The target is a DUF6869 domain-containing protein from Stenotrophomonas.

Target sequence: MEFLDRHALASAWVALQSATDGSALQSDSQWSAIQLNMMCIEDPEQAWGSVVEIFELSSDPWVLENLGAGPVETLLGLHGQFALNAIESYMSEKKAFLVVLTHVWRDALSPEVAQGLTSLTKRR

Starting nanobody, numbered sequentially along the chain: QLQLVESGGGLVQAGGSLRLSCTASGSVRNMGWFRQGPGKEREFVAYIFVRTGNKYYADSVKGRFTISRDNAKNTLYLQMNSLKSEDTAVYYCAAVALYSDSGQVWGKGTRVTVSS

In silico complex, binder last:
């Protein structure tokens, strides 16, 4: 699958989080949720790059909550060790990313990945 | 291994309705419907994110099709109303297991034919 510009994907995804149900903004932006979900499944490295871009574009708590509950949790569920490694590397320089991890439900992860996530969050 | 079983396809006249079902054999993170018409590439129809409840539709079906899920039966539905000849396709259920290293799993498909 050929991906669109990462910035365009990230910008549409951020906009979607504030879109009213049924609005033109939702219709124009919802492609980003589908595309990012498919990337989480099929191309976790590109998906992670998009997660980082979203985090760096927005400090809105609602955006960060959905980032955690959506694509970050999906990456941890589908590509757990890859996601744990990527998060650990990023947080070594961007500790603020921890706020996104607070929105990841441990029930949605395998026990091994949930334990790894706990270890990362304790390393403040 | 997650398995998906679709049903509900058939022949229907334009303007009619049909309901597709897809039952998953285990817990899922996401489910959706895709379709492939004659001579066309497989295209997105509708998708549901189980954790958030968010639903998304292709523009070509918005307002006519409704995706829904019965969590107790682990079954995804696609209610298709106001059917058109261009809706003729094989409809595929797709799902992602809750825990998986296998990616998205596809059903075998169910054929929908809309006659004029």
């Amino acid at each position: 699958m050929e991906f669109l510009d990462r910035h365009a994907l990230a910008s549409a995804w951020v906009a979607l989080q504030s879109a009213t149900d049924g609005s033109a903004l939702q219709s124009d932006s919802q492609w980003s949720a589908i595309q990012l979900n498919m990337m989480c499944i099929e191309d976790p490295e590109q998906a992670w790059g998009s997660v980082v871009e979203i985090f760096e574009l927005s400090s809105d708590p609602w955006v960060l909550e959905n980032l955690g509950a959506g694509p970050v949790e999906t990456l941890l569920g589908l590509h757990g060790q890859f996601a744990l490694n990527a998060i650990e590397s990023y947080m070594s320089e961007k500790k603020a990313f921890l706020v996104v991890l607070t929105h990841v439900w441990r029930d949605a992860l395998s026990p091994e990945v949930a334990q790894g996530l706990t270890s990362l969050t304790k390393r403040r | 291994q997650l398995q998906l079983v679709e049903s509900g396809g058939g022949l229907v006249q334009a303007g009619g309705s049909l309901r597709l079902s897809c039952t998953a054999s285990g817990s899922v993170r996401n489910m959706g419907w895709f379709r492939q018409g004659p001579g066309k590439e497989r295209e997105f129809v509708a998708y549901i994110f189980v954790r958030t409840g968010n639903k998304y539709y292709a523009d070509s079906v918005k307002g006519r099709f409704t995706i829904s899920r019965d969590n107790a039966k682990n079954t995804l539905y696609l209610q298709m109303n106001s059917l058109k000849s261009e809706d003729t396709a094989v409809y595929y259920c797709a799902a992602v297991a809750l825990y998986s290293d296998s990616g998205q799993v596809w059903g075998k498909g169910t054929r929908v034919t809309v006659s004029s």

All structures and binding effects described here were computed, and none was measured.

The first mutant, Arg29→Met + Tyr99→Gly + Asp101→Pro + Gln104→Leu, was predicted to bind worse than the starting nanobody, which served as the reference until something beat it. Binder Arg29 had formed a salt bridge with target Glu73, while Tyr99 had lain against the target's Ala108, Leu109 and Ser110 and hydrogen-bonded to the backbone there. Methionine has no charge and glycine no side chain, so either could have cost something, but the mutant could not be placed reliably on the target.

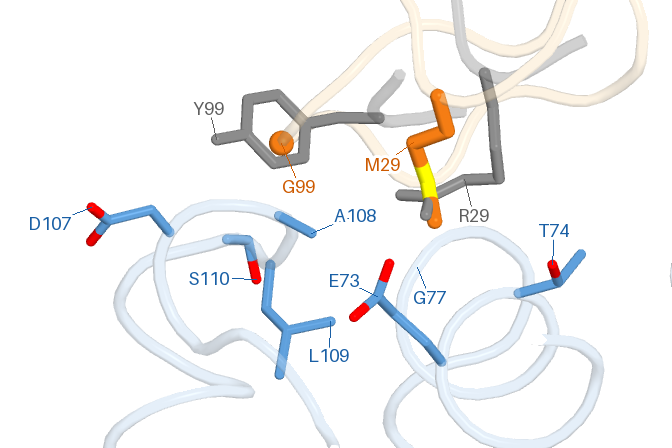
Arg29→Met and Tyr99→Gly near target Glu73, Thr74 and Asp107 to Ser110, with old side chains gray, new ones orange and target residues blue. Only one of the repeated predictions is pictured each time, with dashes for its possible hydrogen bonds; some don't hold up in repeat predictions, and the text doesn't count them.

Arg29→Tyr + Phe49→Thr + Ala97→Leu + Ser100→Glu was evaluated next, and the prediction was unfavorable. Besides giving up the arginine, it shortened binder Phe49, which had rested on target Ile34 and Asn37. Binder Ala97 and Ser100 had only grazed the target around Leu78. No trustworthy complex emerged to show what the replacements did.

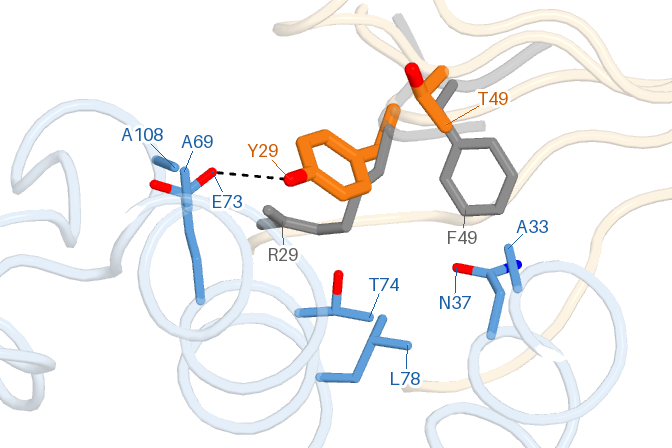
Arg29→Tyr and Phe49→Thr with target Ala33, Asn37, Glu73 and Thr74.

Against the reference, Arg29→Met + Leu98→Ala underperformed in predicted binding. Binder Leu98 had merely brushed target Gly77 and Ala108, whereas Arg29 had also leaned on target Thr74 and hydrogen-bonded to the Ala108 backbone. The arginine looked like the larger loss, but with two swaps and an uncertain binding mode, the blame could not be divided.

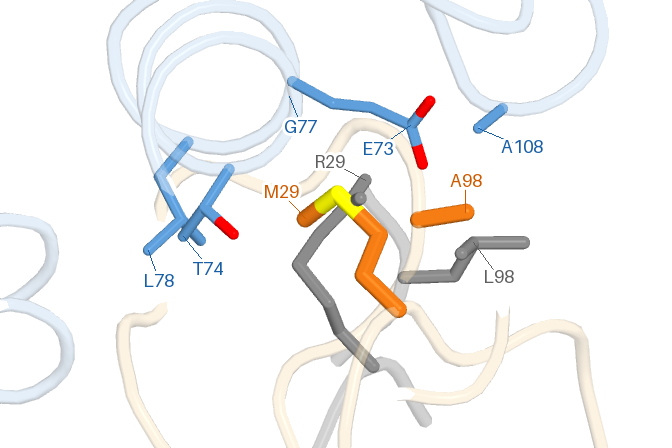
Arg29→Met and Leu98→Ala with target Glu73, Thr74, Gly77 and Ala108.

With Tyr56→Arg + Gly103→Ala in place, the binder was expected to bind worse. Its Tyr56 ring had covered Gln30, Ala33 and Ile34 on a target helix, and its Gly103 had hardly reached target Ile41. A flexible, charged side chain seemed a poor match for that largely nonpolar helix face, although the new contacts could not be established.

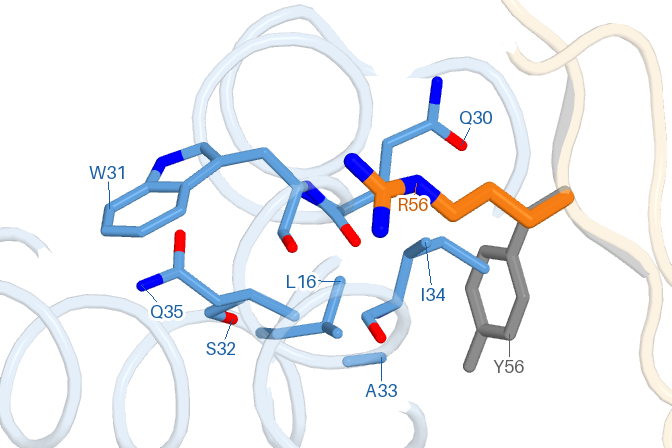
Tyr56→Arg, overlaid on the reference pose, beside target Gln30, Ala33 and Ile34.

Binding was modelled for Asn30→Tyr + Tyr47→His + Arg51→Thr + Val96→His, and the set hurt it. Binder Asn30 and Tyr47 had both hydrogen-bonded to target Asn37, and Val96 had sat against target Ile41 and Leu78. Binder Arg51 had reached across the target's Ala69 and Trp105, pairing with Glu73 and bonding to the His103 backbone. Threonine is too short for that role, but so much changed that no single cause stood out, and the mutant found no convincing placement.

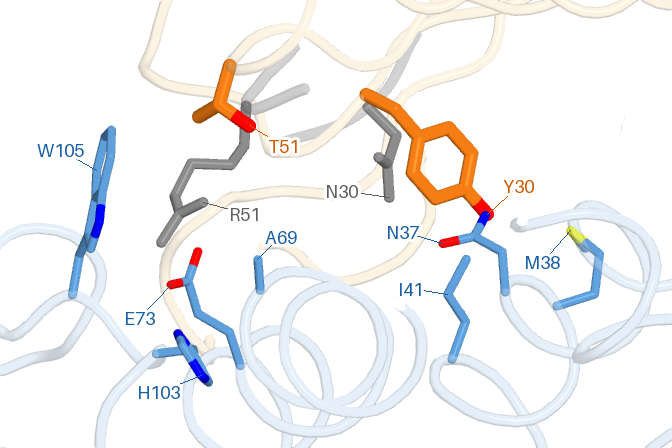
Arg51→Thr and Asn30→Tyr, overlaid on the reference pose, with target Asn37, Glu73, His103 and Trp105.

Given Arg29→Met + Gln104→Leu, the binder was predicted to hold the target less well. Binder Gln104 had rested on target Met38 and Ile41, nonpolar neighbors that would ordinarily suit leucine. Any such benefit apparently failed to offset the loss of Arg29's polar bonds in this background, though the modelled complex was too uncertain to check.

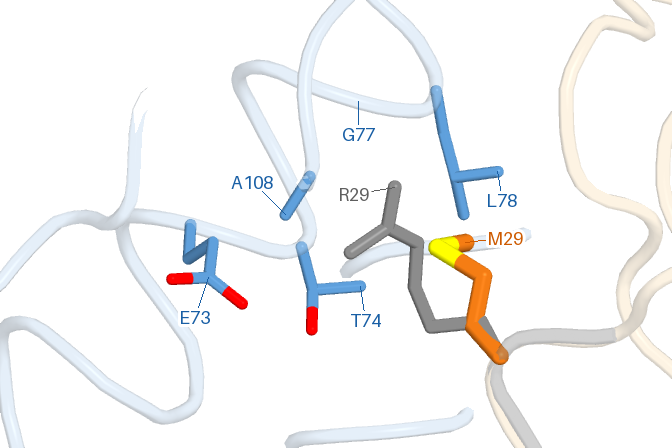
Arg29→Met, overlaid on the reference pose, near target Glu73, Thr74 and Ala108.

Arg29→Lys was assessed alone, and the computed verdict was unfavorable, with no dependable binding mode. Keeping a positive charge for target Glu73 was therefore not enough. Arginine's broad guanidinium group can donate hydrogen bonds in several directions, and the shorter lysine may have been unable to serve both Glu73 and the target's Ala108 backbone.

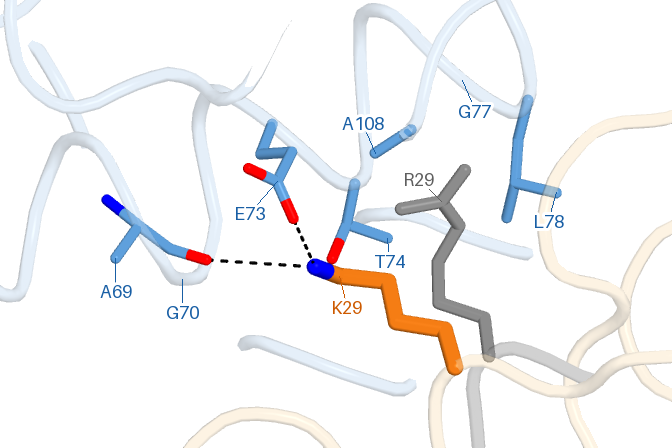
Arg29→Lys with target Glu73, Thr74 and Ala108.

The set Tyr47→Phe + Tyr56→Ser + Val96→Lys + Tyr99→His fell short of the reference in the prediction. It removed the hydroxyl from binder Tyr47, a hydrogen-bond partner of target Asn37, and the ring that had covered target Ala33 and Ile34. It also put a charge where valine had met target Ile41 and Leu78, and altered the ring beside target Leu109. Any of these could have mattered, and the mutant's position remained unresolved.

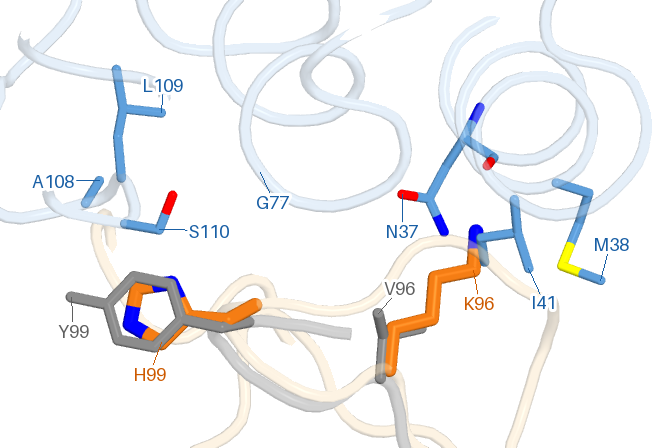
Tyr99→His and Val96→Lys, overlaid on the reference pose, with target Ile41, Ala108, Leu109 and Ser110.

With Arg29→Phe + Gln104→Arg, weaker binding was expected. Phenylalanine could not replace the salt bridge to target Glu73, and the new arginine brought a charge to a position facing target Met38 and Ile41. Both were plausible liabilities, but there was no reliable structure to confirm either.

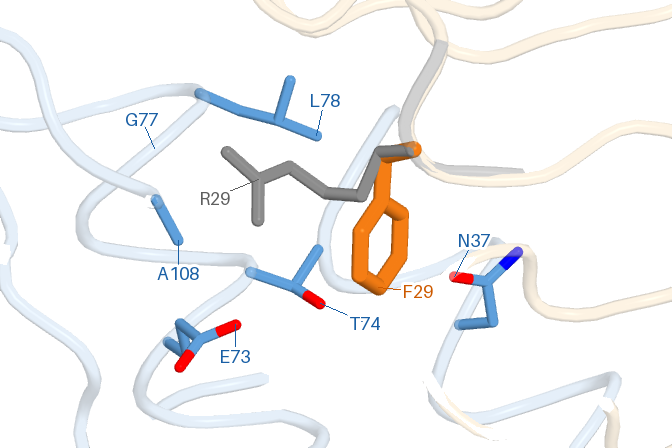
Arg29→Phe, overlaid on the reference pose, near target Glu73, Thr74 and Ala108.

Arg51→Asp + Gln104→Met hurt predicted binding and left the complex poorly defined. Aspartate reversed the charge of a binder residue that had paired with target Glu73, and it lacked the long side chain that had lain on Trp105. That seemed more damaging than a methionine beside target Met38 and Ile41, although the swaps were not tested separately.

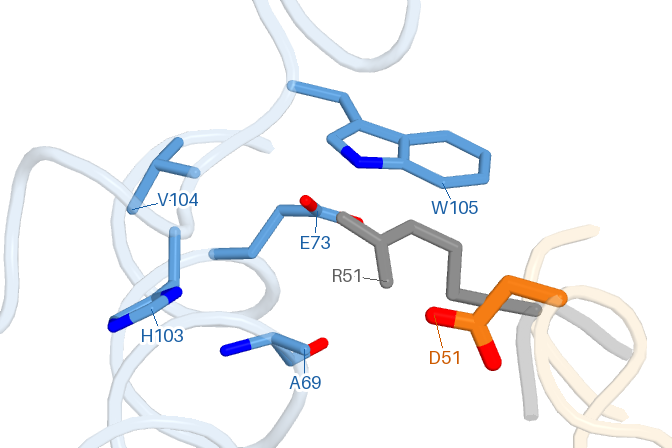
Arg51→Asp, overlaid on the reference pose, with target Ala69, Glu73, His103 and Trp105.

Given only Tyr56→Arg, the binder was again predicted to bind worse, with no clear placement. This showed that the swap was harmful even without Gly103→Ala. The likely reason was that target Ala33 and Ile34 are better covered by a hydrophobic group than by a charged one.

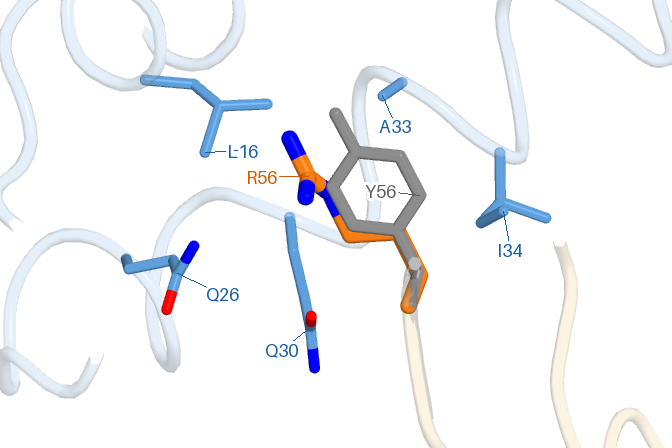
Tyr56→Arg, overlaid on the reference pose, with target Gln26, Gln30, Ala33 and Ile34.

Asn30→Gln + Ser102→Glu was evaluated, and the prediction was favorable. Binder Gln30 kept the hydrogen bond to target Asn37 with a side chain one carbon longer, while position 102 made no lasting target contact before or after. Elsewhere, binder Tyr47 lost its packing against target Ile34. These contacts did not explain the gain, and neither swap could claim it alone. Both were carried forward in the new reference.

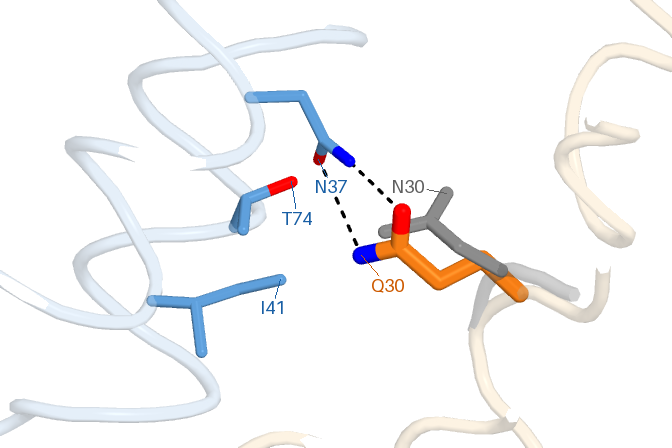
Asn30→Gln with target Asn37, Ile41 and Thr74.

Compared with that reference, Leu98→Ala underperformed in modelled binding. The leucine had skimmed target Gly77 and Ala108, and the alanine made similarly faint contact with Ala108 and Leu109. So small a shift offered no clear explanation, and the reference kept its leucine.

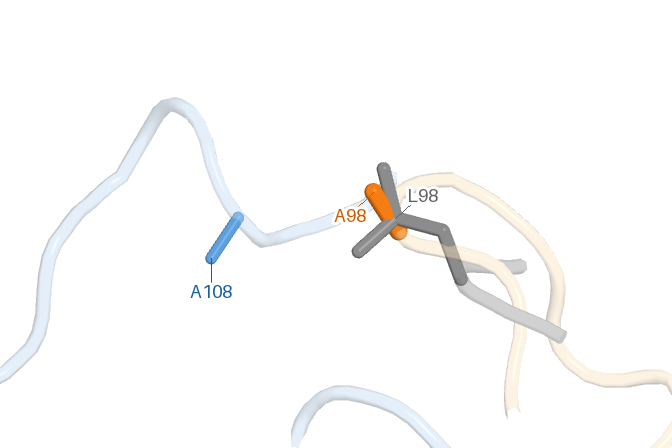
Leu98→Ala beside target Ala108.

With Gln30→Ser + Gln104→Arg in place, the binder was expected to bind far worse, and no credible complex was found. Serine may have been too short to maintain binder Gln30's hydrogen bond to target Asn37. Binder Gln104 was by now only lightly touching target Met38 and Ile41, but arginine again introduced a charge near those nonpolar residues.

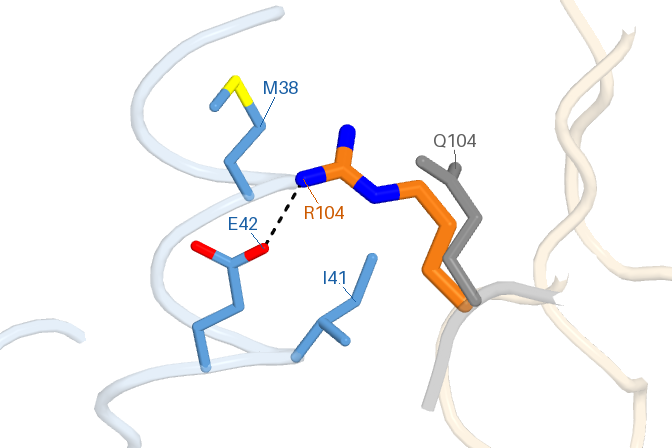
Gln104→Arg with target Met38, Ile41 and Glu42.

Binding was computed for Arg29→Tyr + Tyr47→Val, which hurt it badly. In this reference, binder Arg29 lay against target Thr74 and bonded to the Ala108 backbone, while Tyr47 only grazed target Asn37, Met38 and Ile41. A rigid ring may have fitted poorly at 29, or Tyr47 may have mattered more than its contacts suggested. The mutant's placement was too doubtful to decide.

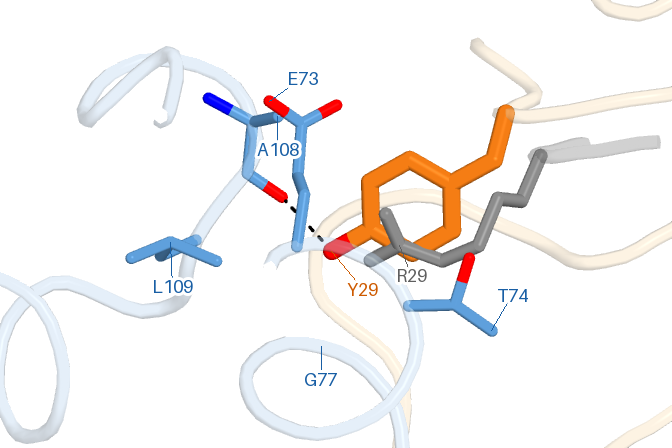
Arg29→Tyr with target Glu73, Thr74, Ala108 and Leu109.

Given Arg29→Met + Leu98→Ala + Asp101→Thr + Gln104→Leu, the binder was predicted to bind far better, and this became the reference. Met29 nestled against target Glu73, Ala108 and Leu109, and Ala98 settled onto Ala108. Thr101 lightly touched target Ser110, as Leu104 did target Ile41 and Leu78. The rest of the interface shifted too. Binder Gln30 gained a hydrogen bond to target Thr74, Tyr47 gained one to the target's Ala33 backbone, and Phe49 moved from target Asn37 to Gly70. Binder Arg51 lost its contact with Ala69 and its salt bridge with Glu73.

Three of these swaps had already appeared in losing mutants, Leu98→Ala by itself on this very background. A flexible methionine and a small alanine may together have allowed a closer fit around target Ala108. However, Asp101→Thr was new, and the earlier methionine mutants had lacked Gln30 and Glu102, so the credit belonged to the combination.

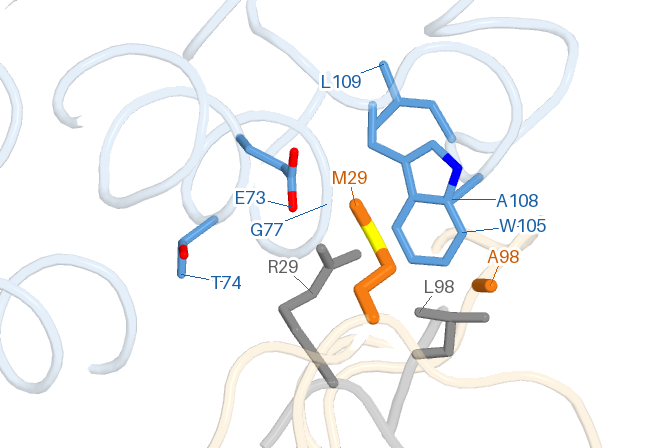
Arg29→Met and Leu98→Ala with target Glu73, Trp105, Ala108 and Leu109.

Met29→Trp + Tyr47→Phe + Arg51→Met + Tyr56→Met received a strongly unfavorable prediction, without a dependable pose. Tryptophan may have been too bulky for the space between target Glu73, Ala108 and Leu109. Phe47 lacked a hydroxyl to offer the target's Ala33 backbone, and the methionines replaced side chains that had rested on target Trp105 and Ala33. Their separate effects remained unknown.

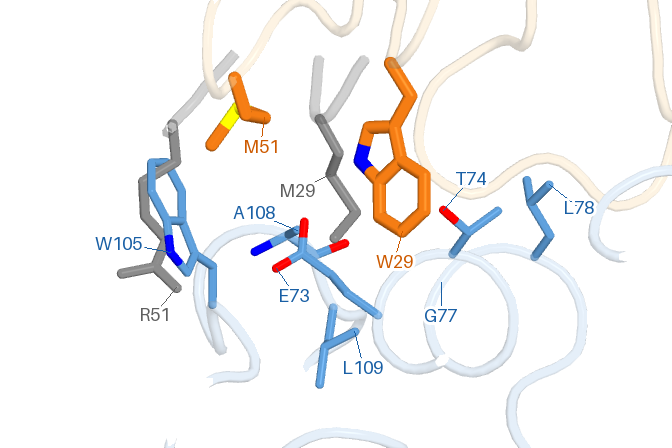
Met29→Trp and Arg51→Met with target Glu73, Trp105, Ala108 and Leu109.

The single swap Phe49→Leu trailed the reference in predicted binding. The phenyl ring had lain on target Gly70, whereas leucine scarcely reached Ala69 and Gly70. Glycine leaves the helix backbone exposed, and a broad, flat ring probably covered it better than a branched side chain could. Binder Lys62 also lost a hydrogen bond to target Gln30, and the swap was dropped.

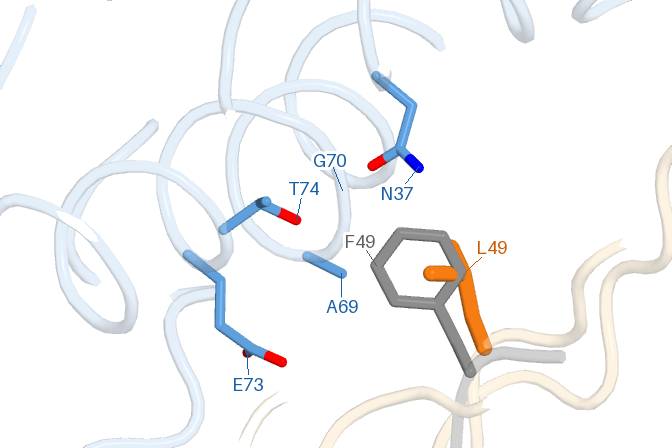
Phe49→Leu with target Asn37, Ala69 and Gly70.

With Tyr56→Ile in place, the binder was expected to bind better, and the swap was kept. In the reference the tyrosine had packed only against target Ala33, while isoleucine engaged Ala33, Ile34 and Asn37. A compact hydrophobic side chain apparently suited this helix face, consistent with arginine's earlier failure. Binder Gln30 gained packing on target Thr74 but lost its hydrogen bond to Asn37, and Tyr47 lost its bond to the target's Ala33 backbone, suggesting that the better fit outweighed those bonds.

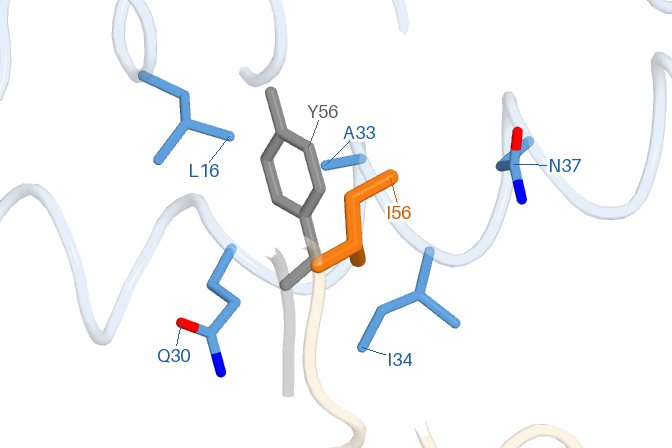
Tyr56→Ile with target Ala33, Ile34 and Asn37.

That mutant was the best design overall and was predicted to bind far better than the start, with a confidently modelled interface. It carried Arg29→Met + Asn30→Gln + Tyr56→Ile + Leu98→Ala + Asp101→Thr + Ser102→Glu + Gln104→Leu.

Final sequence: QLQLVESGGGLVQAGGSLRLSCTASGSVMQMGWFRQGPGKEREFVAYIFVRTGNKIYADSVKGRFTISRDNAKNTLYLQMNSLKSEDTAVYYCAAVAAYSTEGLVWGKGTRVTVSS

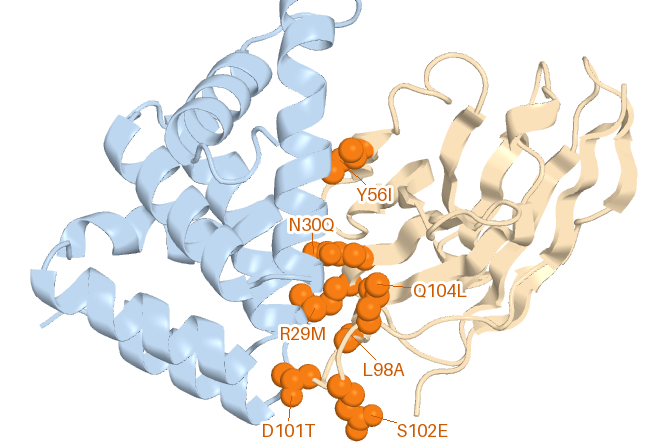
The whole final complex, with the target pale blue, the binder pale orange and side chains that differ from the start as orange spheres.

For this target, the predictions favored closely fitting nonpolar side chains supported by well-placed polar ones. Single swaps gave the clearest evidence: isoleucine at binder position 56 against target Ala33, Ile34 and Asn37, and phenylalanine at 49 over target Gly70. Binder Met29 and Ala98 near target Ala108, and Leu104 against target Ile41 and Leu78, were favored only as a group with Thr101, in a binder already carrying Gln30 and Glu102.

Other preferences rested mainly on the final model. Binder Gln30 hydrogen-bonded to target Thr74, and Arg51 lay on target Trp105 while again pairing with Glu73 and bonding to the His103 backbone. Binder Phe44 covered target Ile34 and Met38, Tyr47 met Asn37, Val96 met Gly77 and Leu78, and Tyr99 held Ala108 through packing and a backbone hydrogen bond. Binder Asp59 and Lys62 supplied polar partners for target Gln30.

The predictions argued against arginine at binder position 56, leucine at 49, lysine at 29 and alanine at 98 on its own. Aromatic rings at 29, positive charges at 96 or 104, and replacements for Tyr47, Arg51 or Tyr99 appeared only in losing combinations, which made them suspect without isolating their effects.